The target is a Sushi domain from mouse Sushi, von Willebrand factor type A, EGF and pentraxin domain-containing protein 1: RHCATFQKPKGVIISPPSCGKQPARPGMTCQLSCRQGYILSGVREVRCATSGKWSAKVQTAVCKD

The starting binder is an antibody Fv: VH: QVQLVQSGAEVKKPGASVKVSCKASGYTDTNSEVSWVRQAPGQGLEWMGWILPDLGDASYNQKLQGRVTMTTDTSTSTAYMELRSLRSDDTAVYYCARLPLVSGYYEEYWGQGTLVTVSS VL: DIVMTQSPDSLAVSLGERATINCKSSQSYYDYYYYTQILTWYQQKPGQPPKLLIYWASNRASGVPDRFSGSGSGTDFTLTISSLQAEDVAVYYCQSKYGIYETFGQGTKLEIK

In silico complex, binder last:
Amino acid sequence: RHCATFQKPKGVIISPPSCGKQPARPGMTCQLSCRQGYILSGVREVRCATSGKWSAKVQTAVCKD
Amino acid sequence: QVQLVQSGAEVKKPGASVKVSCKASGYTDTNSEVSWVRQAPGQGLEWMGWILPDLGDASYNQKLQGRVTMTTDTSTSTAYMELRSLRSDDTAVYYCARLPLVSGYYEEYWGQGTLVTVSS
Amino acid sequence: DIVMTQSPDSLAVSLGERATINCKSSQSYYDYYYYTQILTWYQQKPGQPPKLLIYWASNRASGVPDRFSGSGSGTDFTLTISSLQAEDVAVYYCQSKYGIYETFGQGTKLEIK
Repeated sequence: RHCATFQKPKGVIISPPSCGKQPARPGMTCQLSCRQGYILSGVREVRCATSGKWSAKVQTAVCKD
Repeated sequence: QVQLVQSGAEVKKPGASVKVSCKASGYTDTNSEVSWVRQAPGQGLEWMGWILPDLGDASYNQKLQGRVTMTTDTSTSTAYMELRSLRSDDTAVYYCARLPLVSGYYEEYWGQGTLVTVSS
Repeated sequence: DIVMTQSPDSLAVSLGERATINCKSSQSYYDYYYYTQILTWYQQKPGQPPKLLIYWASNRASGVPDRFSGSGSGTDFTLTISSLQAEDVAVYYCQSKYGIYETFGQGTKLEIK
């Protein structure tokens, strides 16, 4: 099973940059961060689970100044 | 602070099963995985598996030959690890841990360890 | 399966001197499309659970002293303690997280010479 694509939240940086752009295999791990001057709130990391679901909802991540 | 408290030490005979509990108290984080790691006396660390509490998804060390099952009860903030068909070389301290998938943003927490002794 | 091999198995280093521990994975796997390989370093003192030192090969965990540093990529990774302190006597483990699996190295025992 593959984890679905997702739109990265506005203002959030995702590493690796490919995360969310194409279906991912279980074990794909993504780190969320903010550009300099902003503080990340909410989800900070996600992993593609064995069920093909992301471990958390990336849309809850917010960069605040 | 989060504290992980594991169930007490167990003595088992070969062929039996053991189920170790790991209860989180304090701040609850249901988005982090629960990992199980064991260490035989005088030996190194061996990863047993992880489970994602919200989804129930798990991954197991293939070397355990399907003898391990991990579950969670989110209503009690408790994770469980069951190891079946015990052998003498399963004697170890068993740790649960709440570890970030990508460290640096969440603090890690370890249980105190549970000694499981398998003897004839 | 990835095998993580540490070297040396043990070492003794004088207080204030540099200690270097190596970790080699049997293969490197990084696929921007499918999954990542994450290299982590742990410290374990007798009778205690492990403690996270380094994540993503080179990032210090919160509260870890500046004398600890990690480096490397691909298959070859290094943990360095720039000036050994007495409290650094421990066993050190590398760990690879890859796909849905995780593997520890065999450990390296560090002692004061």

Numbering runs sequentially along each chain. Binder residues are marked VH or VL, and unmarked residues belong to the target. All structures and outcomes here are computed, with binding judged from modelled complexes and nothing measured.

The site covers the target's strand from Glu45 to Cys48, the loops on either side, and a neighbouring stretch from Arg25 to Gln31. In the starting model, Arg47 forms salt bridges with VH Glu33 and VL Glu102, lies against VH Trp50, and hydrogen bonds to the backbone of VL Gly99. CDR-H2 meets the loop from Ala49 to Ser55, CDR-H3 lies by Arg44 and Glu45, and tyrosines of CDR-L1 reach Arg25. This Fv is the first baseline, against which changes are compared until another design replaces it.

The first design changes VH Leu101 to Met, VH Ser103 to Ala and VL Ile100 to Leu, and it is predicted to be advantageous. In CDR-H3, VH Leu101 lay along Glu45, Val46 and Arg47; the methionine stays against Glu45 and makes a backbone-to-backbone hydrogen bond with Arg44. VH Ser103 only grazed Glu45, whereas the alanine rests against Leu40 and Ser41 and bonds to Gly42, again backbone to backbone. The backbones of VH Pro100 and VH Val102 also gain bonds to Arg44. In CDR-L3, VL Leu100 keeps the isoleucine's contacts with Pro26 and Thr50 and adds Gly27.

A flexible methionine and a small alanine may let CDR-H3 settle closer to the target's main chain, although no single change can be credited. All three are carried into the new baseline.

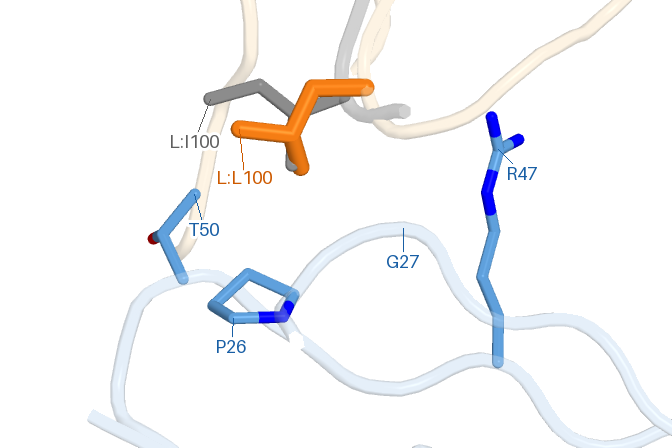
VL Ile100 to Leu beside Pro26, Gly27, Arg47 and Thr50, with the old side chain gray, the new one orange and target residues blue. Dashes in these pictures mark polar contacts in a single prediction; the text follows the consensus of the predictions, so the two can differ.

Changing VH Met101 to Tyr, VH Val102 to Met and VL Thr36 to Ile gives a design that ranks lower. The tyrosine lies against Thr29 and Arg47 and bonds to Glu45 through its backbone, while VH Met102 reaches Gln31. Both positions lose their backbone bonds to Arg44, and VH Ala103 loses its bond to Gly42. In CDR-L1, the threonine touched Pro16 and Met28 and hydrogen bonded to the backbone of Thr29, but the isoleucine makes no lasting contact. The larger CDR-H3 side chains may pull the loop out of register, though the three effects cannot be separated.

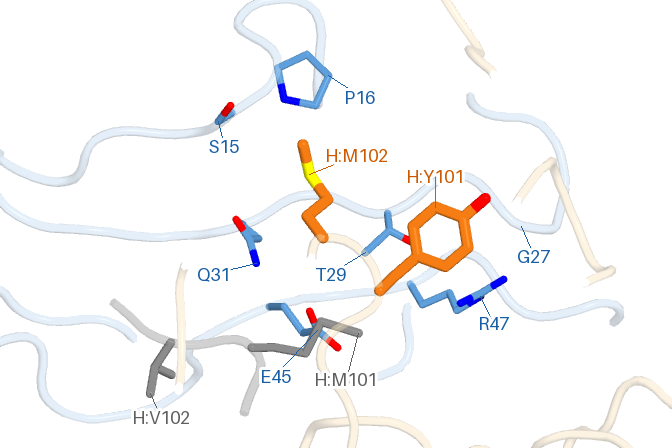
VH Met101 to Tyr and VH Val102 to Met near Thr29, Gln31, Glu45 and Arg47, with the old binder laid onto the new pose.

The framework change VL Tyr55 to Ile comes out behind in the prediction. The tyrosine only brushed Gln31, and the isoleucine only brushes Glu45. Yet the backbone bonds from VH Pro100, VH Met101 and VH Val102 to Arg44 all disappear. The aromatic ring may help support CDR-H3, which would explain how a residue with so little target contact can matter.

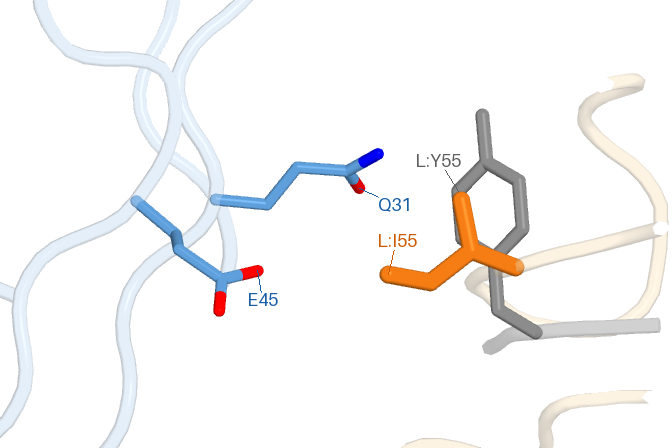
VL Tyr55 to Ile, shown with Gln31 and Glu45.

VH Met101 to Phe is predicted to be damaging. The ring sits against Gly42 and Val43, giving up the methionine's contact with Glu45 and its backbone bond to Arg44. VH Ala103 also loses its hold on Leu40, Ser41 and Gly42, although VH Tyr106 gains a hydrogen bond to Glu45. Both aromatic residues tried here accompany a loss of these backbone bonds, suggesting that a rigid ring fits less well than a slender, flexible chain.

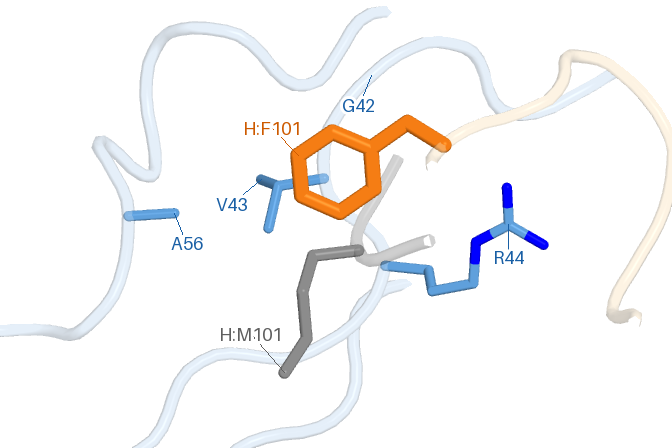
VH Met101 to Phe near Gly42, Val43, Arg44 and Ala56, with the old binder laid onto the new pose.

The next design changes VL Leu100 to Asn and VL Glu102 to Arg, both in CDR-L3, and ranks below the baseline. The polar asparagine only skims Pro26, Gly27 and Thr50, where leucine fitted closely. The arginine replaces a salt bridge to Arg47 with a nearby positive charge. VL Gly99 loses its bond to Arg47, and VH Asp57 lets go of Ser51. Charge repulsion and looser packing are both plausible causes.

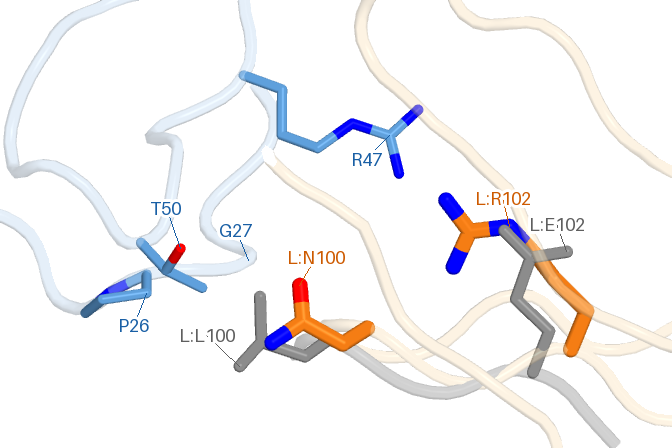
VL Leu100 to Asn and VL Glu102 to Arg, with Pro26, Gly27, Arg47 and Thr50.

Together, VH Leu99 to Ile and VH Tyr105 to Lys are predicted to be tolerated, ranking about level with the baseline. Both original CDR-H3 residues have only a glancing contact with Arg44. The isoleucine is much the same, while the lysine bonds to Arg44 through its backbone, an interaction that needs no particular side chain. Neither change is kept.

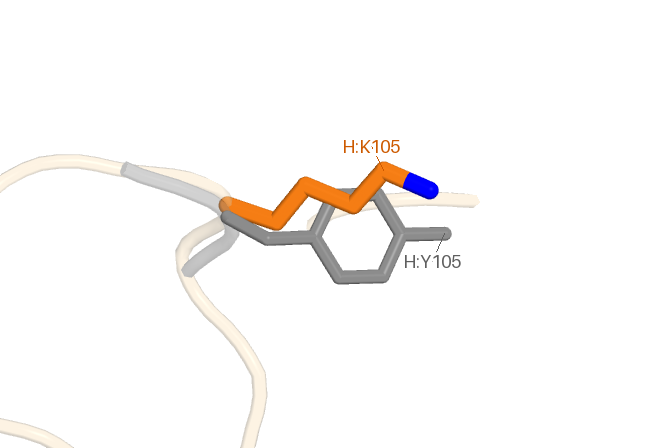
A close-up of VH Tyr105 to Lys, with no target residue near enough to be drawn.

With VH Pro100 to Glu and VL Tyr34 to Arg, the prediction puts the design behind. The proline's backbone bonded to Arg44, but the glutamate has no stable contact, and the neighbouring bonds from VH Met101 and VH Val102 go too. In CDR-L1, the tyrosine lay against Pro23 and Arg25, whereas the arginine just grazes Met28. VL Tyr35 gains contacts from Pro26 to Met28. With both loops altered, this design alone cannot locate the cost.

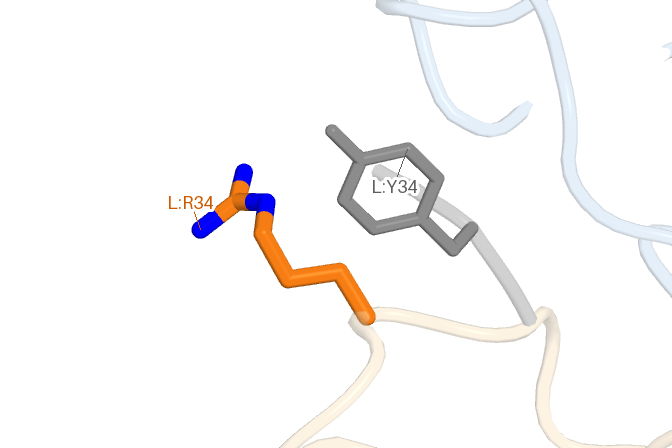
VL Tyr34 to Arg, with the old binder laid onto the new pose and no target residue near enough to be drawn.

A design combining VH Leu99 to Ile and VL Leu100 to Phe ranks far lower. The model cannot place this Fv reliably on the target, so no new contacts can be read from it. VH Leu99 was only marginally in touch with Arg44, and its replacement was tolerated in an earlier pair. Suspicion therefore falls on VL position 100, where leucine sat against Pro26, Gly27 and Thr50.

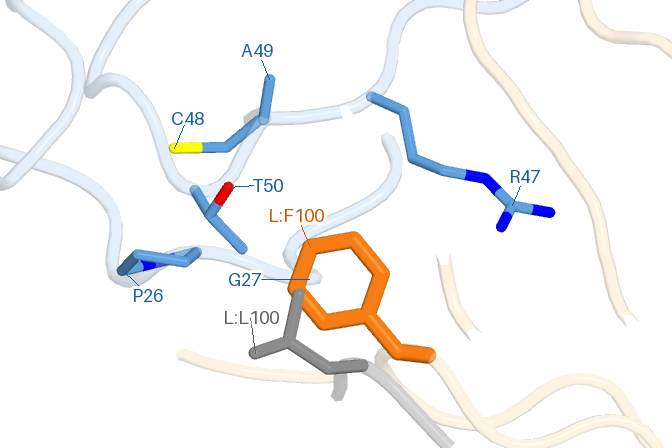
VL Leu100 to Phe, shown with Pro26, Gly27 and Arg47 through Thr50.

VL Thr36 to Ser makes little difference to the prediction. Serine keeps a hydroxyl but lacks threonine's methyl group, and it retains only a faint contact with Pro16, losing Met28 and the bond to the backbone of Thr29. Those interactions apparently contribute little. The baseline keeps its threonine.

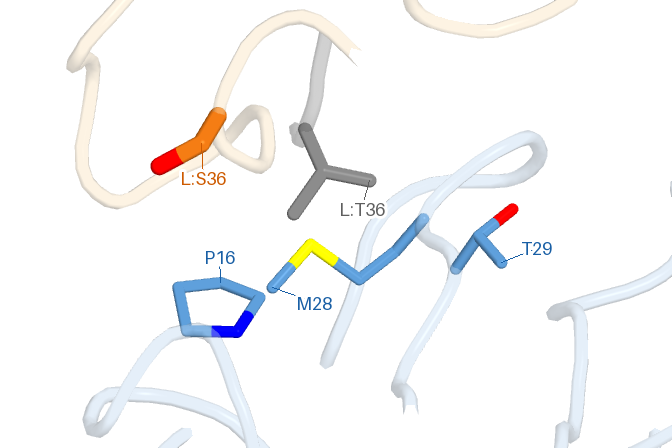
VL Thr36 to Ser beside Pro16, Met28 and Thr29.

On its own, VH Pro100 to Glu is predicted to be damaging. The glutamate again finds no steady partner, and the backbone bonds from VH positions 100 and 102 to Arg44 are lost, although VL Tyr55 gains a bond to that residue. An acid near an arginine might look attractive, but no salt bridge forms. Proline restricts the backbone and probably holds CDR-H3 in a shape that suits Arg44.

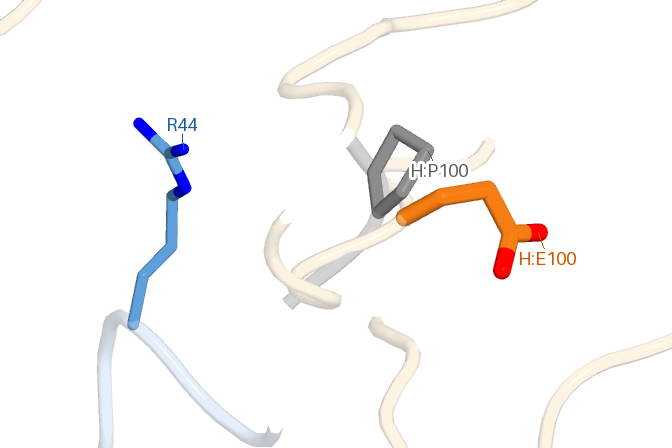
VH Pro100 to Glu, shown with Arg44.

VL Leu100 to Phe alone comes out far behind in the prediction. Once more there is no trustworthy model of the complex, so this change is enough to account for the earlier pair's result. The space by Pro26, Gly27 and Thr50 accepts isoleucine or leucine but is probably too tight for a phenyl ring.

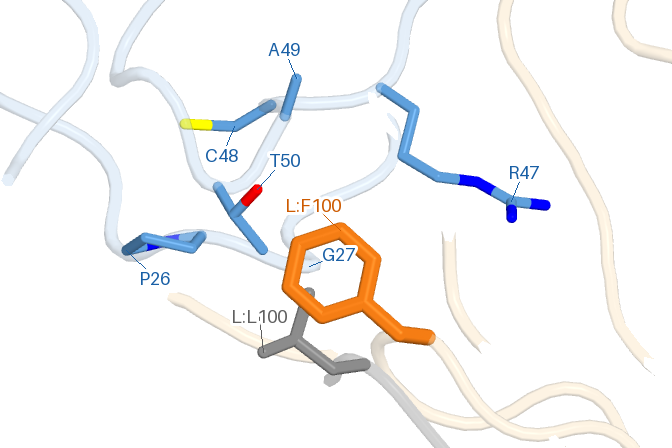
VL Leu100 to Phe near Pro26, Gly27, Arg47, Cys48, Ala49 and Thr50.

VL Tyr34 to Ser is predicted to be tolerated, with no clear gain or loss. The ring's contacts with Pro23 and Arg25 give way to a light touch on Met28. Meanwhile VL Tyr35 bonds to the backbone of Pro26 and settles against Gly27 and Met28, which may compensate. The baseline is unchanged.

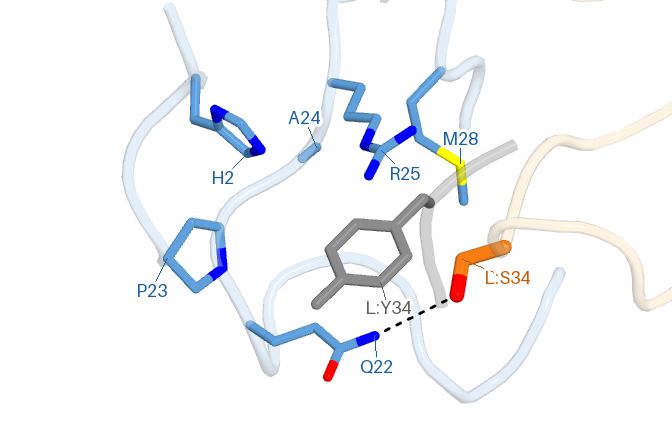
VL Tyr34 to Ser, with His2, Gln22 through Arg25, and Met28.

Changing VH Pro53 to Phe in CDR-H2 yields a design that ranks higher. Neither residue makes a persistent contact with the target. Elsewhere, VH Met101 gains Val46 and VL Tyr35 gains Met28, while VH Leu55 loses Lys53. The effect may come through loop shape, but the contacts do not explain it. The phenylalanine joins the baseline.

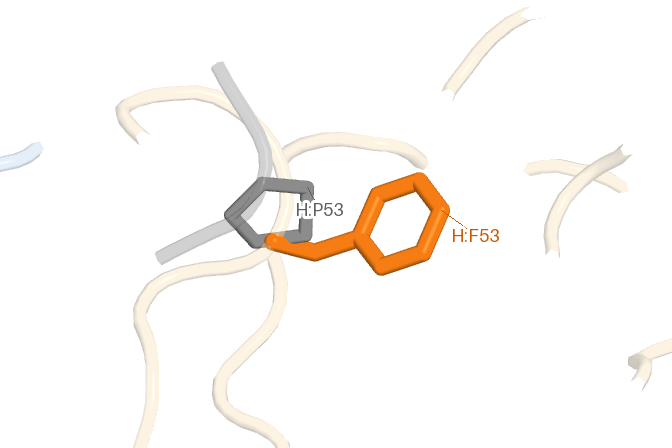
A close-up of VH Pro53 to Phe, with no target residue near enough to be drawn.

VH Asp54 to Asn, paired with VL Tyr34 to His, comes out ahead in the prediction. The aspartate had no regular partner, whereas the asparagine hydrogen bonds to the backbone of Ser55. Its amide can donate a hydrogen bond, which a charged aspartate cannot. Nearby, VH Asp57 loses its bond to the backbone of Thr50. VL Tyr34 only brushes Arg25 and Met28 in this baseline, and the histidine brushes just Met28. The new bond is a plausible source of the gain, but neither change is tested alone. Both are carried forward.

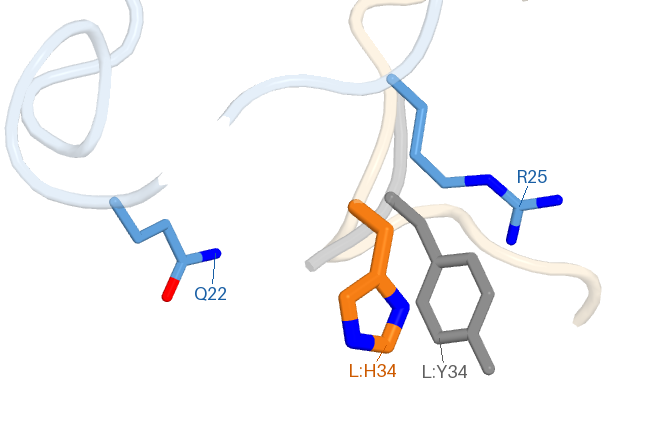
VL Tyr34 to His, shown with Gln22 and Arg25.

The combination of VH Asn31 to Asp, VH Glu108 to Ile and VL Gln37 to Val ranks lower. In CDR-H1, the asparagine lightly touched Val43, Ser55 and Ala56, and the aspartate keeps only the latter two. The other positions have no sustained target contact before or after. VL Lys97 gains a salt bridge with Glu45, but VH Glu33 now sits near that same negative charge. VH Met101 loses Val46 and VL Thr36 loses Pro16, suggesting a small shift across the interface.

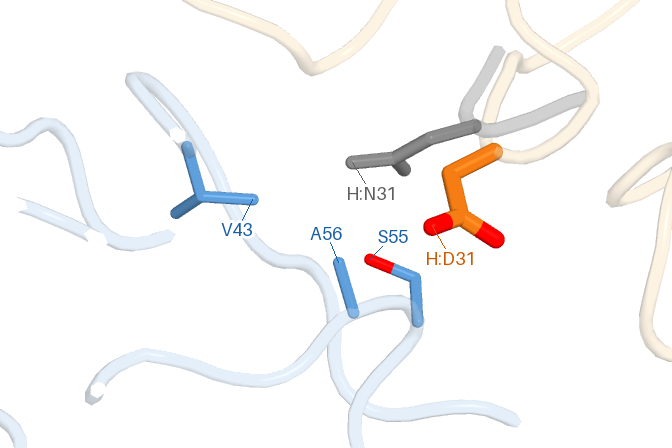
VH Asn31 to Asp beside Val43, Ser55 and Ala56.

By itself, VH Asn31 to Asp is also predicted to be damaging. The aspartate again just skims Ser55 and Ala56. VH Met101 loses its side-chain contacts with Glu45 and Val46, and VH Tyr105 loses the backbone bond to Arg44 that it makes in this baseline. A negative charge with no partner among these uncharged target residues may unsettle nearby CDR-H3. The asparagine stays.

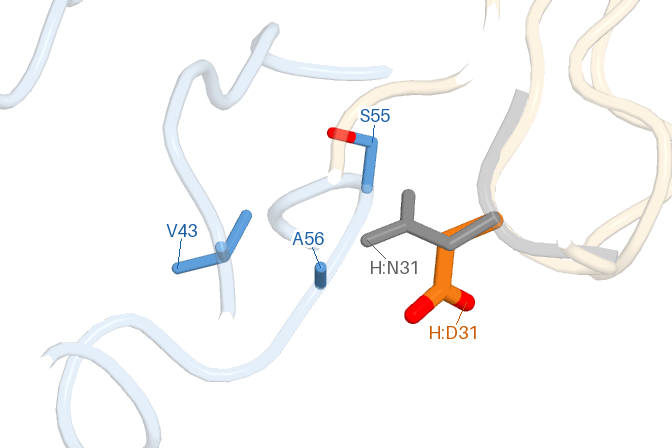
The single change VH Asn31 to Asp, with Val43, Ser55 and Ala56.

The best design overall carries VH Pro53 to Phe, VH Asp54 to Asn, VH Leu101 to Met, VH Ser103 to Ala, VL Tyr34 to His and VL Ile100 to Leu. It ranks far above the starting Fv, and its interface is predicted with confidence.

Its sequence is: VH: QVQLVQSGAEVKKPGASVKVSCKASGYTDTNSEVSWVRQAPGQGLEWMGWILFNLGDASYNQKLQGRVTMTTDTSTSTAYMELRSLRSDDTAVYYCARLPMVAGYYEEYWGQGTLVTVSS VL: DIVMTQSPDSLAVSLGERATINCKSSQSYYDYYHYTQILTWYQQKPGQPPKLLIYWASNRASGVPDRFSGSGSGTDFTLTISSLQAEDVAVYYCQSKYGLYETFGQGTKLEIK

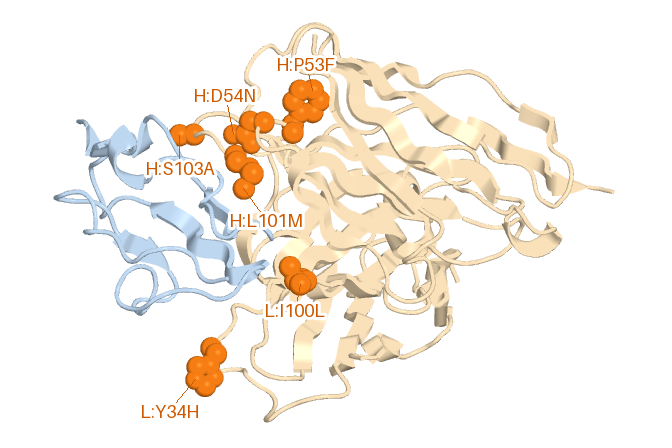
The whole final complex, with the target pale blue, the binder pale orange and side chains that differ from the start as orange spheres.

The predictions favor a binder that surrounds Arg47 with acidic and aromatic side chains, here VH Glu33, VL Glu102 and VH Trp50, and lays CDR-H3 closely along Leu40 to Val46. That loop relies on backbone hydrogen bonds, especially to Arg44. It fares best with proline at VH 100, flexible methionine at VH 101 and small alanine at VH 103, apparently supported by VL Tyr55. Beside Pro26, the models favor a medium aliphatic residue at VL 100. In CDR-H2, they favor phenylalanine at VH 53, for unclear reasons, and polar groups that can bond to Thr50, Ser51 and Ser55, as VH Asp57 and VH Asn54 do. VL positions 34 and 36 and VH position 105 appear more forgiving.

The changes to avoid, by these predictions, are aromatic rings at VH 101, acids at VH 31 or VH 100, isoleucine at VL 55, probably a positive charge facing Arg47, and above all phenylalanine at VL 100.